# Substitutions in a nanobody against a Paenibacillus NUDIX protein

The target was a NUDIX domain-containing protein from Paenibacillus.

Target sequence: MEEKWHKHLGVYGICIQEGKILLINKVGGPYTNRYDLPGGRVEPNEPLAQALRREFKEETGISITVIENIGVLDYLIPFKLEKQETTHIHHIAIYYQVEHLSGELSYSTDLEDNDSVGVGWVDFELLTTENCSPLVMQALVWLGSKQVTNVEIARLDDWVIM

Starting nanobody, numbered sequentially along the chain: EVQLVESGGGLVQAGGSLRLFCAASGFTVSFYVMSWLRQAPGKRREWVALIAQLGGTIYADSVKDRFTISRDNAKNTVSLQMNSLKPEDTAIYFCARLAPGGKYYSTESYDYWGQGTQVTVSS

This is the structural model for those sequences.
Amino acid sequence: MEEKWHKHLGVYGICIQEGKILLINKVGGPYTNRYDLPGGRVEPNEPLAQALRREFKEETGISITVIENIGVLDYLIPFKLEKQETTHIHHIAIYYQVEHLSGELSYSTDLEDNDSVGVGWVDFELLTTENCSPLVMQALVWLGSKQVTNVEIARLDDWVIM
Amino acid sequence: EVQLVESGGGLVQAGGSLRLFCAASGFTVSFYVMSWLRQAPGKRREWVALIAQLGGTIYADSVKDRFTISRDNAKNTVSLQMNSLKPEDTAIYFCARLAPGGKYYSTESYDYWGQGTQVTVSS
Repeated sequence: MEEKWHKHLGVYGICIQEGKILLINKVGGPYTNRYDLPGGRVEPNEPLAQALRREFKEETGISITVIENIGVLDYLIPFKLEKQETTHIHHIAIYYQVEHLSGELSYSTDLEDNDSVGVGWVDFELLTTENCSPLVMQALVWLGSKQVTNVEIARLDDWVIM
Repeated sequence: EVQLVESGGGLVQAGGSLRLFCAASGFTVSFYVMSWLRQAPGKRREWVALIAQLGGTIYADSVKDRFTISRDNAKNTVSLQMNSLKPEDTAIYFCARLAPGGKYYSTESYDYWGQGTQVTVSS
């Protein structure tokens, strides 16, 4: 079967407060049933920081201060998109460190254009390779090492969608 | 073995209330997106409500503000409180677990289902 690839370019924020990380739950896409970072697709003609603030507001209800670009990683994941002949996703994730600026946590109840439901501060000890997206796992690596993330293709041929 | 067993259905007059329960075994409900769906006579099965791992909930427009989905992690159960019931809410109600990669509004996206519990709302 021939591979057909869909590119997804997104911006994501790592928001830490009092030993917890701000995460969302996915109800669609390759990371369904996993914790994921707030963020999402960059729209045409949209600067990266603007996209990040927009996605954060939509998915978490809060406004953020963008502190630092952490780096870029990408993931090659088998995943069929129902309305397309796509068999794989090339997920390009741009990571930022962010801080809570204002607002209370909330999430959109209109999921027509959004695959996430629920948001919360999650203790690092609850996070595992089985209950997180690869984006969350990368965030934990960065937090532990504070090292600059290298650009490296991560081919996840055996990725288990939960 | 994964099992879902619904209970709490019955006959109720319009304007009344019912609480449905879904007992799960073979997996931990708080690790998955869990939904209630329903099938009225002669109609397709439709999504009603879901609860996600962090406790976030969403509802179909037809039940918004009348139904409340909740979860008891200690008992490994999901519940649906149904208030202000209308004859249009008459259906078999199913508890289901969202499958990997699935979309919550598509019945084909659920990998495990209960047998259903009948709710009948009389005029």

Every structure and outcome here reflects a computer prediction of the interface, not a measurement.

## P100F, Y105A and S106E

The mutant carrying P100F, Y105A and S106E scored above the starting design and became the baseline. In the binder's CDR3, Pro100 had rested against target Ile161 and Met162, whereas the larger Phe100 kept only Ile161. Position 105 made no lasting contact before or after, and Glu106 brought a negative charge near target Glu82, normally an unfavorable pairing. Binder Trp47 gained a hydrophobic contact with target Leu111, which may have helped, but the contacts did not clearly explain the gain.

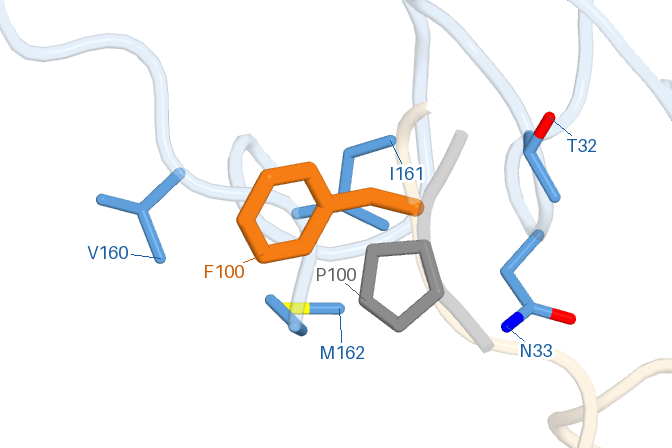
P100F near target Thr32, Asn33, Ile161 and Met162, with the old side chain in gray, the new one in orange and target residues in blue. These views use one predicted model apiece and draw its polar contacts as dashes; the text follows the consensus of the predictions, so the two can differ.

## V33T, Q53Y and T107A

Adding V33T, Q53Y and T107A gave a predicted gain, and all three were carried forward. In CDR1, Val33 had touched target Val27 and bonded through its backbone to target Asn33. Threonine, similar in shape but bearing a hydroxyl, hydrogen-bonded to Asn33 through its side chain instead.

In CDR2, Tyr53 kept the glutamine's contacts with target Asn25, added packing against Arg34 and Tyr35, and bonded to the backbone of Tyr35 in place of Asn33. Binder position 107 had no steady contact in either form. The pose shifted, bringing binder Phe31 against target Leu126 and pairing the backbones of binder Gly56 and target Val117. No single substitution could be credited.

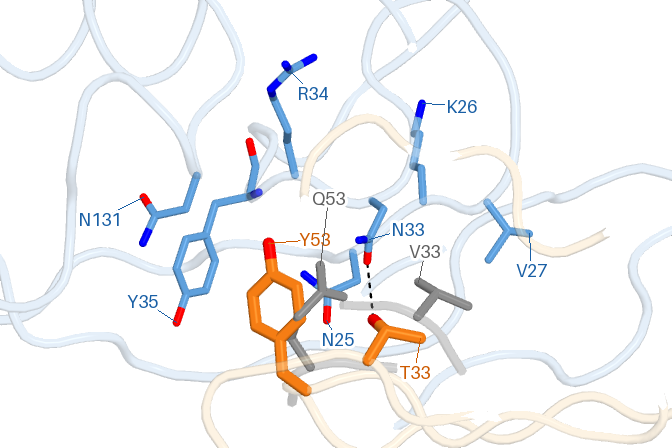
Q53Y and V33T with target Asn25, Val27, Asn33, Arg34 and Tyr35.

## L50E, Y53R and Y104F

With L50E, Y53R and Y104F, computed binding went down sharply, so the baseline stood. Binder Arg53 still lay against target Arg34 and Tyr35, but its neighbor Leu54 lost its packing and backbone hydrogen bond with target Asn25. Binder Glu50, like the leucine before it, only grazed target Val27, and Phe104 loosened the tyrosine's contact with that valine. Disturbance of CDR2 was a plausible cause, as was placing a charge near a nonpolar side chain.

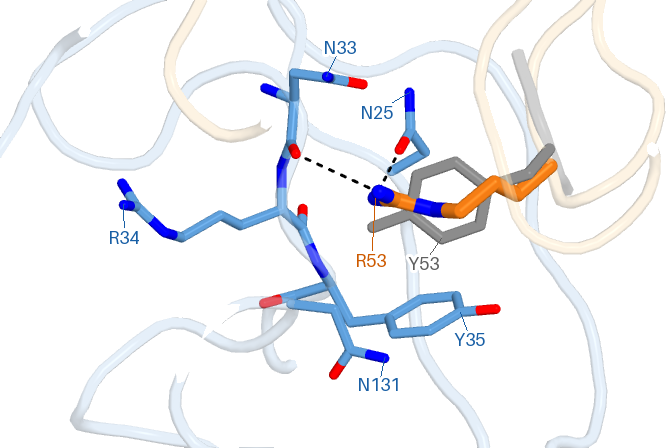
Y53R with target Asn25, Asn33, Arg34 and Tyr35.

## L54I and G56S

The CDR2 substitutions L54I and G56S produced a large predicted loss and were dropped. Binder Leu54 had nestled among target strand residues Ile24, Asn25, Tyr35, Gly118 and Val119, while Gly56 had bonded to the backbone of target Val117. The mutant could not be placed reliably, so its contacts were unknown. Isoleucine branches closer to the backbone than leucine, and serine allows fewer backbone shapes than glycine; either might have spoiled the fit.

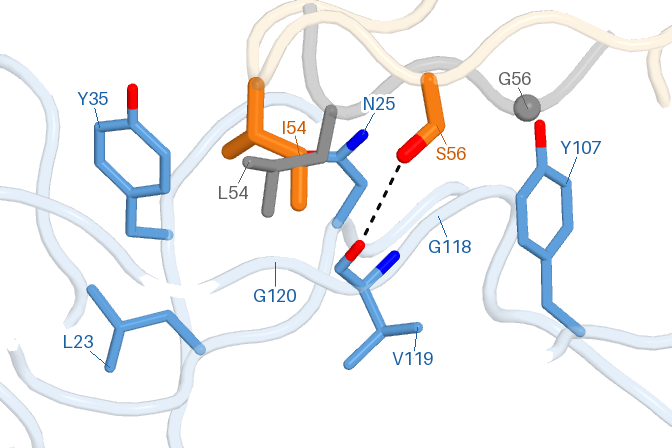
L54I and G56S with target Asn25, Tyr35, Tyr107, Gly118 and Val119.

## F31S and Y53P

The F31S and Y53P mutant scored far above the baseline and replaced it. Both binder positions gave up contacts: Ser31 no longer reached target Leu126, and Pro53 lost the tyrosine's hydrogen bonds, keeping only its packing against target Asn25. However, binder Leu54 now also reached target Gly120 and Val122, and binder Ile58 met target Val117. Proline restricts the backbone and may have held CDR2 in a shape that seated these hydrophobic residues better, although its effect was not separated from that of Ser31.

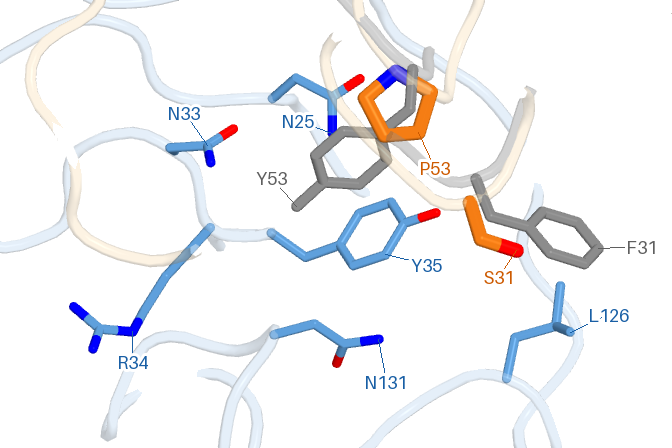
Y53P and F31S with target Asn25, Arg34, Tyr35 and Leu126.

## A52Y, L98T and G101N

Together, A52Y, L98T and G101N sent computed binding steeply down and were not kept. In the baseline, binder Ala52 had sat against target Asn25, Leu98 against target Asn33, and Gly101 had bonded to the backbone of target Thr32. No dependable pose emerged for the mutant. Tyrosine may have been too bulky for the alanine's space, though either CDR3 substitution could also have disrupted the fit.

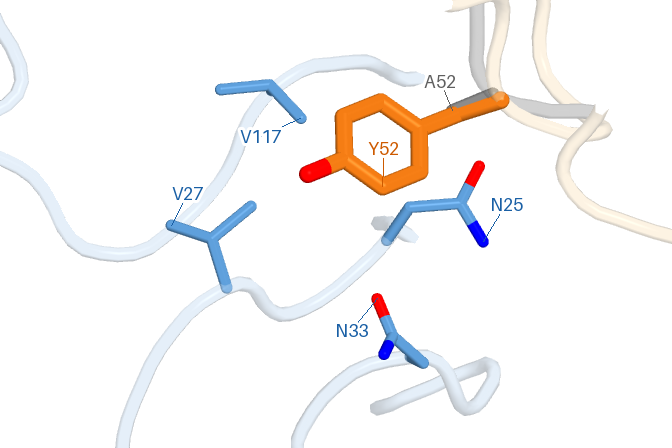
A52Y with target Asn25, Val27, Asn33 and Val117.

## T33I, L54F and F100P

Combining T33I, L54F and F100P brought a large predicted loss, leaving the baseline unchanged. Binder Ile33 still contacted target Asn33 but had no hydroxyl to offer it. Binder Phe100, which by now lay against target Glu130 and Asn131, lost that packing on becoming proline. Phe54 reached the same target residues as leucine, yet nearby Thr57 lost its backbone bond to target Tyr107. An unchanged set of neighbors need not mean an equally good fit.

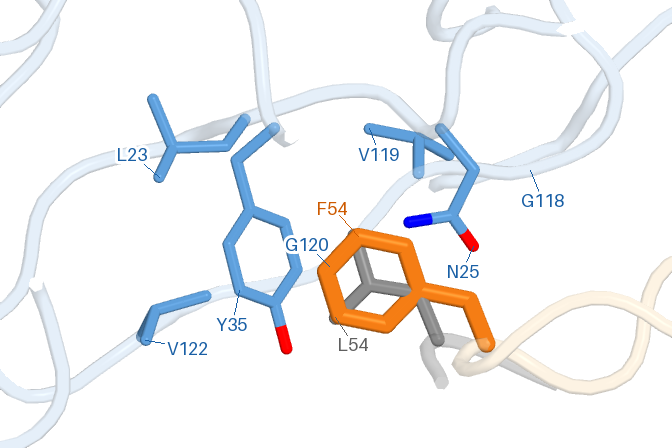
L54F with target Asn25, Tyr35, Val119, Gly120 and Val122.

## I58T, F100Y and Y104W

The mutant with I58T, F100Y and Y104W scored far below the baseline and was set aside. The contacts did not explain this. Binder Thr58 stayed against target Leu111 and Val117 and added a hydrogen bond to the backbone of Thr109. Binder Tyr100 remained on target Glu130 and Asn131, while Trp104 gained a bond to the target's Val27 backbone and a contact with Leu111. In general, a polar group must shed water to join an interface, so a new hydrogen bond need not be a net benefit.

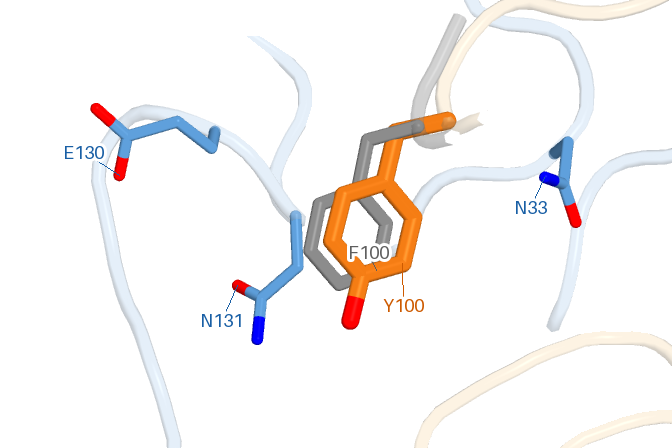
F100Y with target Asn33, Glu130 and Asn131.

## A99G, F100P and K103D

After A99G, F100P and K103D in CDR3, computed binding fell a long way, and the baseline was retained. Binder Gly99 lost the alanine's backbone bond to target Asn33, and Pro100 left target Glu130 and Asn131. Position 103 only skimmed the target with either charge. Binder Thr33 also traded its side-chain bond to Asn33 for a backbone one. A flexible glycine beside a rigid proline may have reshaped this part of the loop.

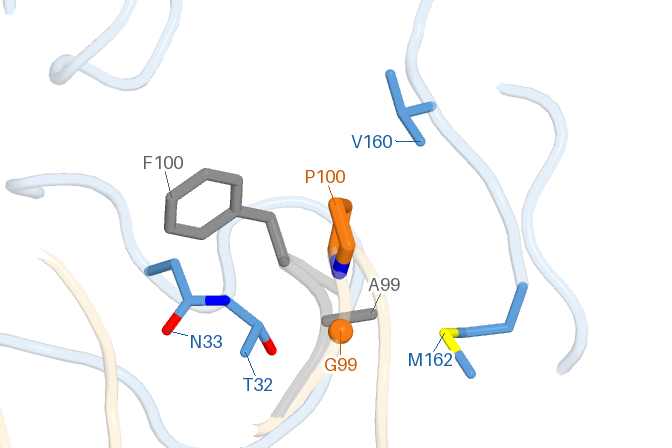
F100P and A99G near target Thr32, Asn33 and Met162, with the old binder laid onto the new pose.

## I58K, L98D and G102A

I58K, L98D and G102A led to a large predicted loss and were discarded. Binder Lys58 only brushed target Leu111 and Val117, where isoleucine had fitted closely. Asp98 kept the backbone bond to target Asn33 but lost the leucine's packing, and position 102 remained marginal. The pose moved, and binder Leu54 withdrew from target Gly120 and Val122. Charged side chains were probably poor replacements for the two nonpolar ones.

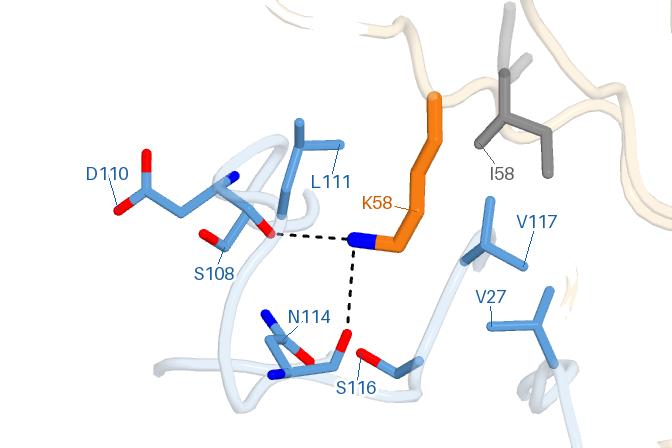
I58K with target Leu111, Asn114 and Val117.

## L50V and K103L

With L50V and K103L, computed binding stayed about level, and neither was adopted. Binder position 50 made no lasting contact as leucine or valine. Leu103 settled against target Thr32 and Ile161, where lysine had only grazed Thr32, and binder Gly102 gained a backbone bond to that threonine. These added contacts brought no evident net benefit.

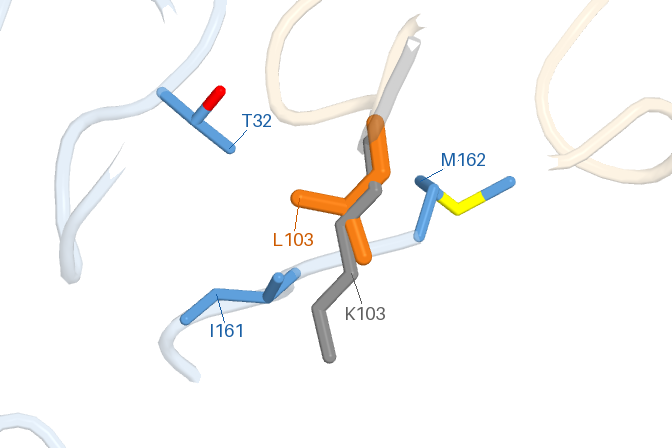
K103L with target Thr32, Ile161 and Met162.

## T33S and T57M

The T33S and T57M mutant scored about the same as the baseline, which stayed in place. Binder Ser33 preserved the hydrogen bond to target Asn33, suggesting that threonine's hydroxyl mattered more than its methyl group. Binder Met57 kept the bond to target Tyr107. That bond came from the binder's backbone, which probably explained why such a different side chain was tolerated.

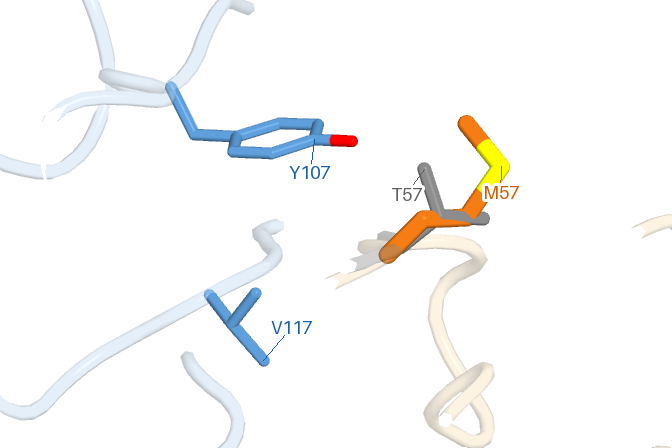
T57M with target Tyr107 and Val117.

## P53A and F100N

P53A and F100N caused a large predicted loss and went no further. Binder Ala53 formed a backbone hydrogen bond to target Asn25 in place of the proline's packing. Asn100 left the phenylalanine's site on target Glu130 and Asn131, bonding to Asn33 and lying against Ile161 and Met162. As the pose shifted, binder Thr33 lost its side-chain bond to target Asn33, and Leu54 lost target Val122. A looser CDR2, the missing aromatic ring or both could have been responsible.

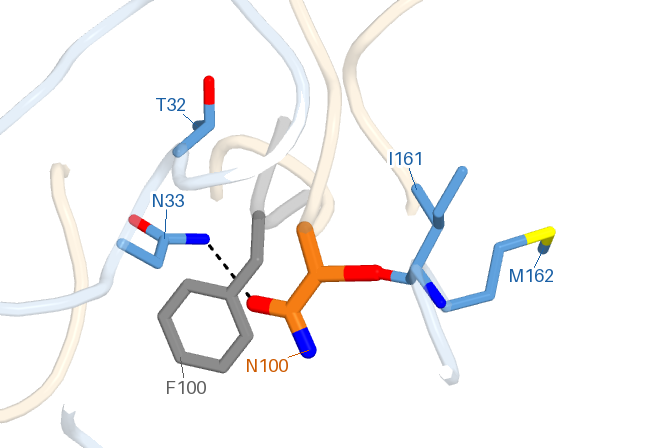
F100N near target Asn33, Ile161 and Met162, with the old binder overlaid on the new pose.

## G55N, G56F and T57Y

The adjacent substitutions G55N, G56F and T57Y scored far below the baseline and were rejected. Both binder glycines had lightly touched target Tyr107, with Gly56 also near target Val117 and Gly118, and Thr57 had bonded to Tyr107 through its backbone. The mutant's placement was too uncertain to read contacts from. This stretch of CDR2 may have needed glycine's small size or flexibility, consistent with the earlier loss involving G56S.

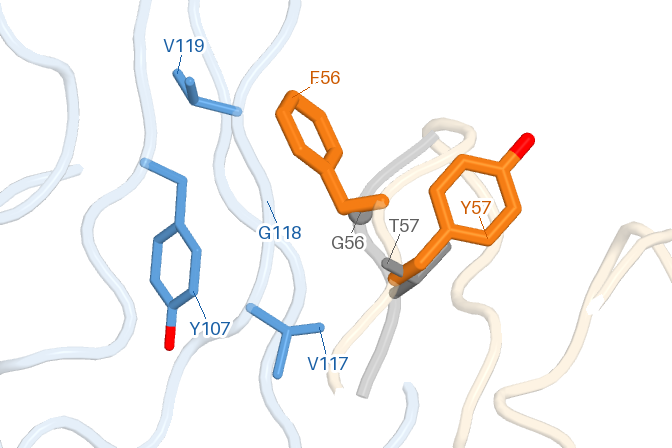
G56F and T57Y with target Tyr107, Val117, Gly118 and Val119.

## L98M, A99F and Y104E

With L98M, A99F and Y104E, computed binding dropped heavily, and the baseline held. Binder Met98 kept the backbone bond to target Asn33 but leaned on Val27 instead, while Phe99 lost the alanine's bond to Asn33. Glu104 lay against target Leu111 rather than Val27. In the altered pose, binder Leu54 lost target Gly120 and Val122, suggesting that changes in CDR3 could unseat CDR2.

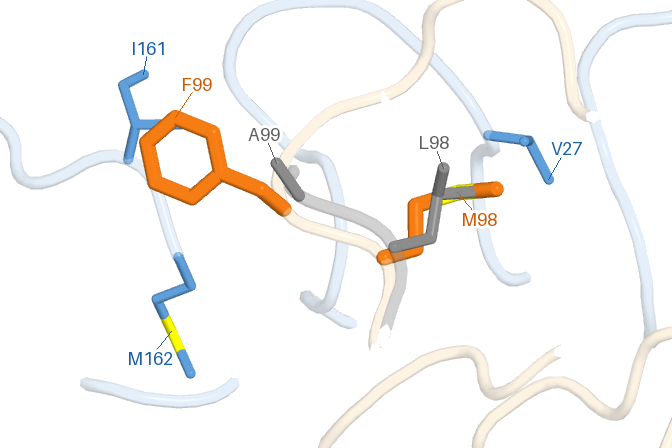
L98M and A99F near target Val27, Ile161 and Met162, with the old binder laid onto the new pose.

## T33V and Y104F

T33V and Y104F gave a large predicted loss and were not carried forward. Each removed a hydroxyl. Binder Val33 rested on target Val27 and bonded to Asn33 only through its backbone, while Phe104 kept target Val27 and added Leu111. The pose shifted, costing binder Leu98 its packing and Ala99 its backbone bond at target Asn33. Given the tolerance of Ser33, the hydroxyl at position 33 seemed important, although Y104F may have contributed.

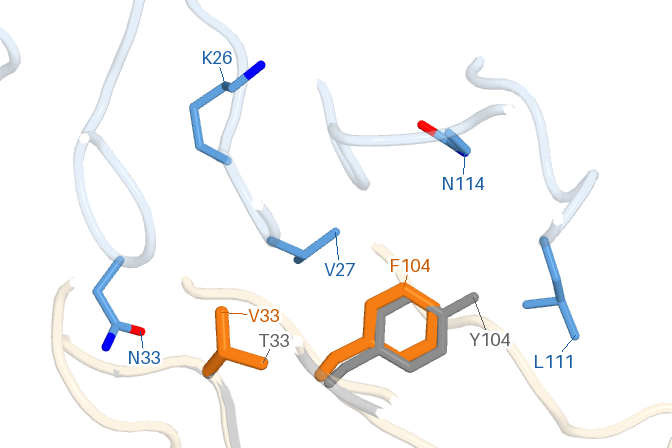
Y104F and T33V near target Val27, Asn33 and Leu111, with the old binder overlaid on the new pose.

## The resulting design and what the predictions favor

The best design was the baseline established by F31S and Y53P. It scored far above the start, had a confidently predicted interface, and differed from it by F31S, V33T, Q53P, P100F, Y105A, S106E and T107A.

Final sequence: EVQLVESGGGLVQAGGSLRLFCAASGFTVSSYTMSWLRQAPGKRREWVALIAPLGGTIYADSVKDRFTISRDNAKNTVSLQMNSLKPEDTAIYFCARLAFGGKYAEAESYDYWGQGTQVTVSS

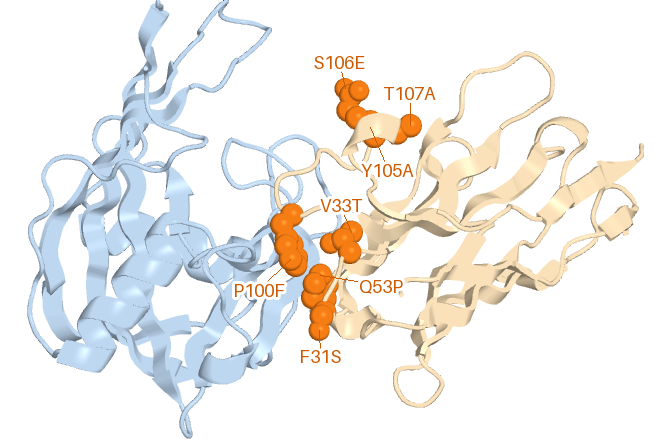
The whole final complex, with the target in pale blue, the binder in pale orange and side chains that differ from the start as orange spheres.

Because every mutant combined substitutions, preferences at single positions remain inferences. In CDR2, the predictions favored Leu54 seated among the target's strands, from Ile24, Asn25 and Tyr35 across to Gly118, Val119, Gly120 and Val122. Around it, they favored a small Ala52, a rigid Pro53, glycines at 55 and 56, and a hydrophobic Ile58 against target Leu111 and Val117.

Around target Asn33, they favored a small hydroxyl-bearing residue, threonine or serine, at binder position 33, together with backbone bonds from Leu98 and Ala99. The preferred CDR3 also placed Phe100 against target Glu130 and Asn131, Gly101 along the backbone of target Thr32, and Tyr104 on target Val27. Binder positions 50, 57 and 103 tolerated valine, methionine and leucine, respectively.

The predictions argued against adding bulk at the binder's small CDR2 positions, replacing Leu54 or Phe100, putting charges at 58 or 98, and removing the hydroxyl at 33. They favored keeping Leu54 seated and the bonds to target Asn33 intact over simply adding contacts.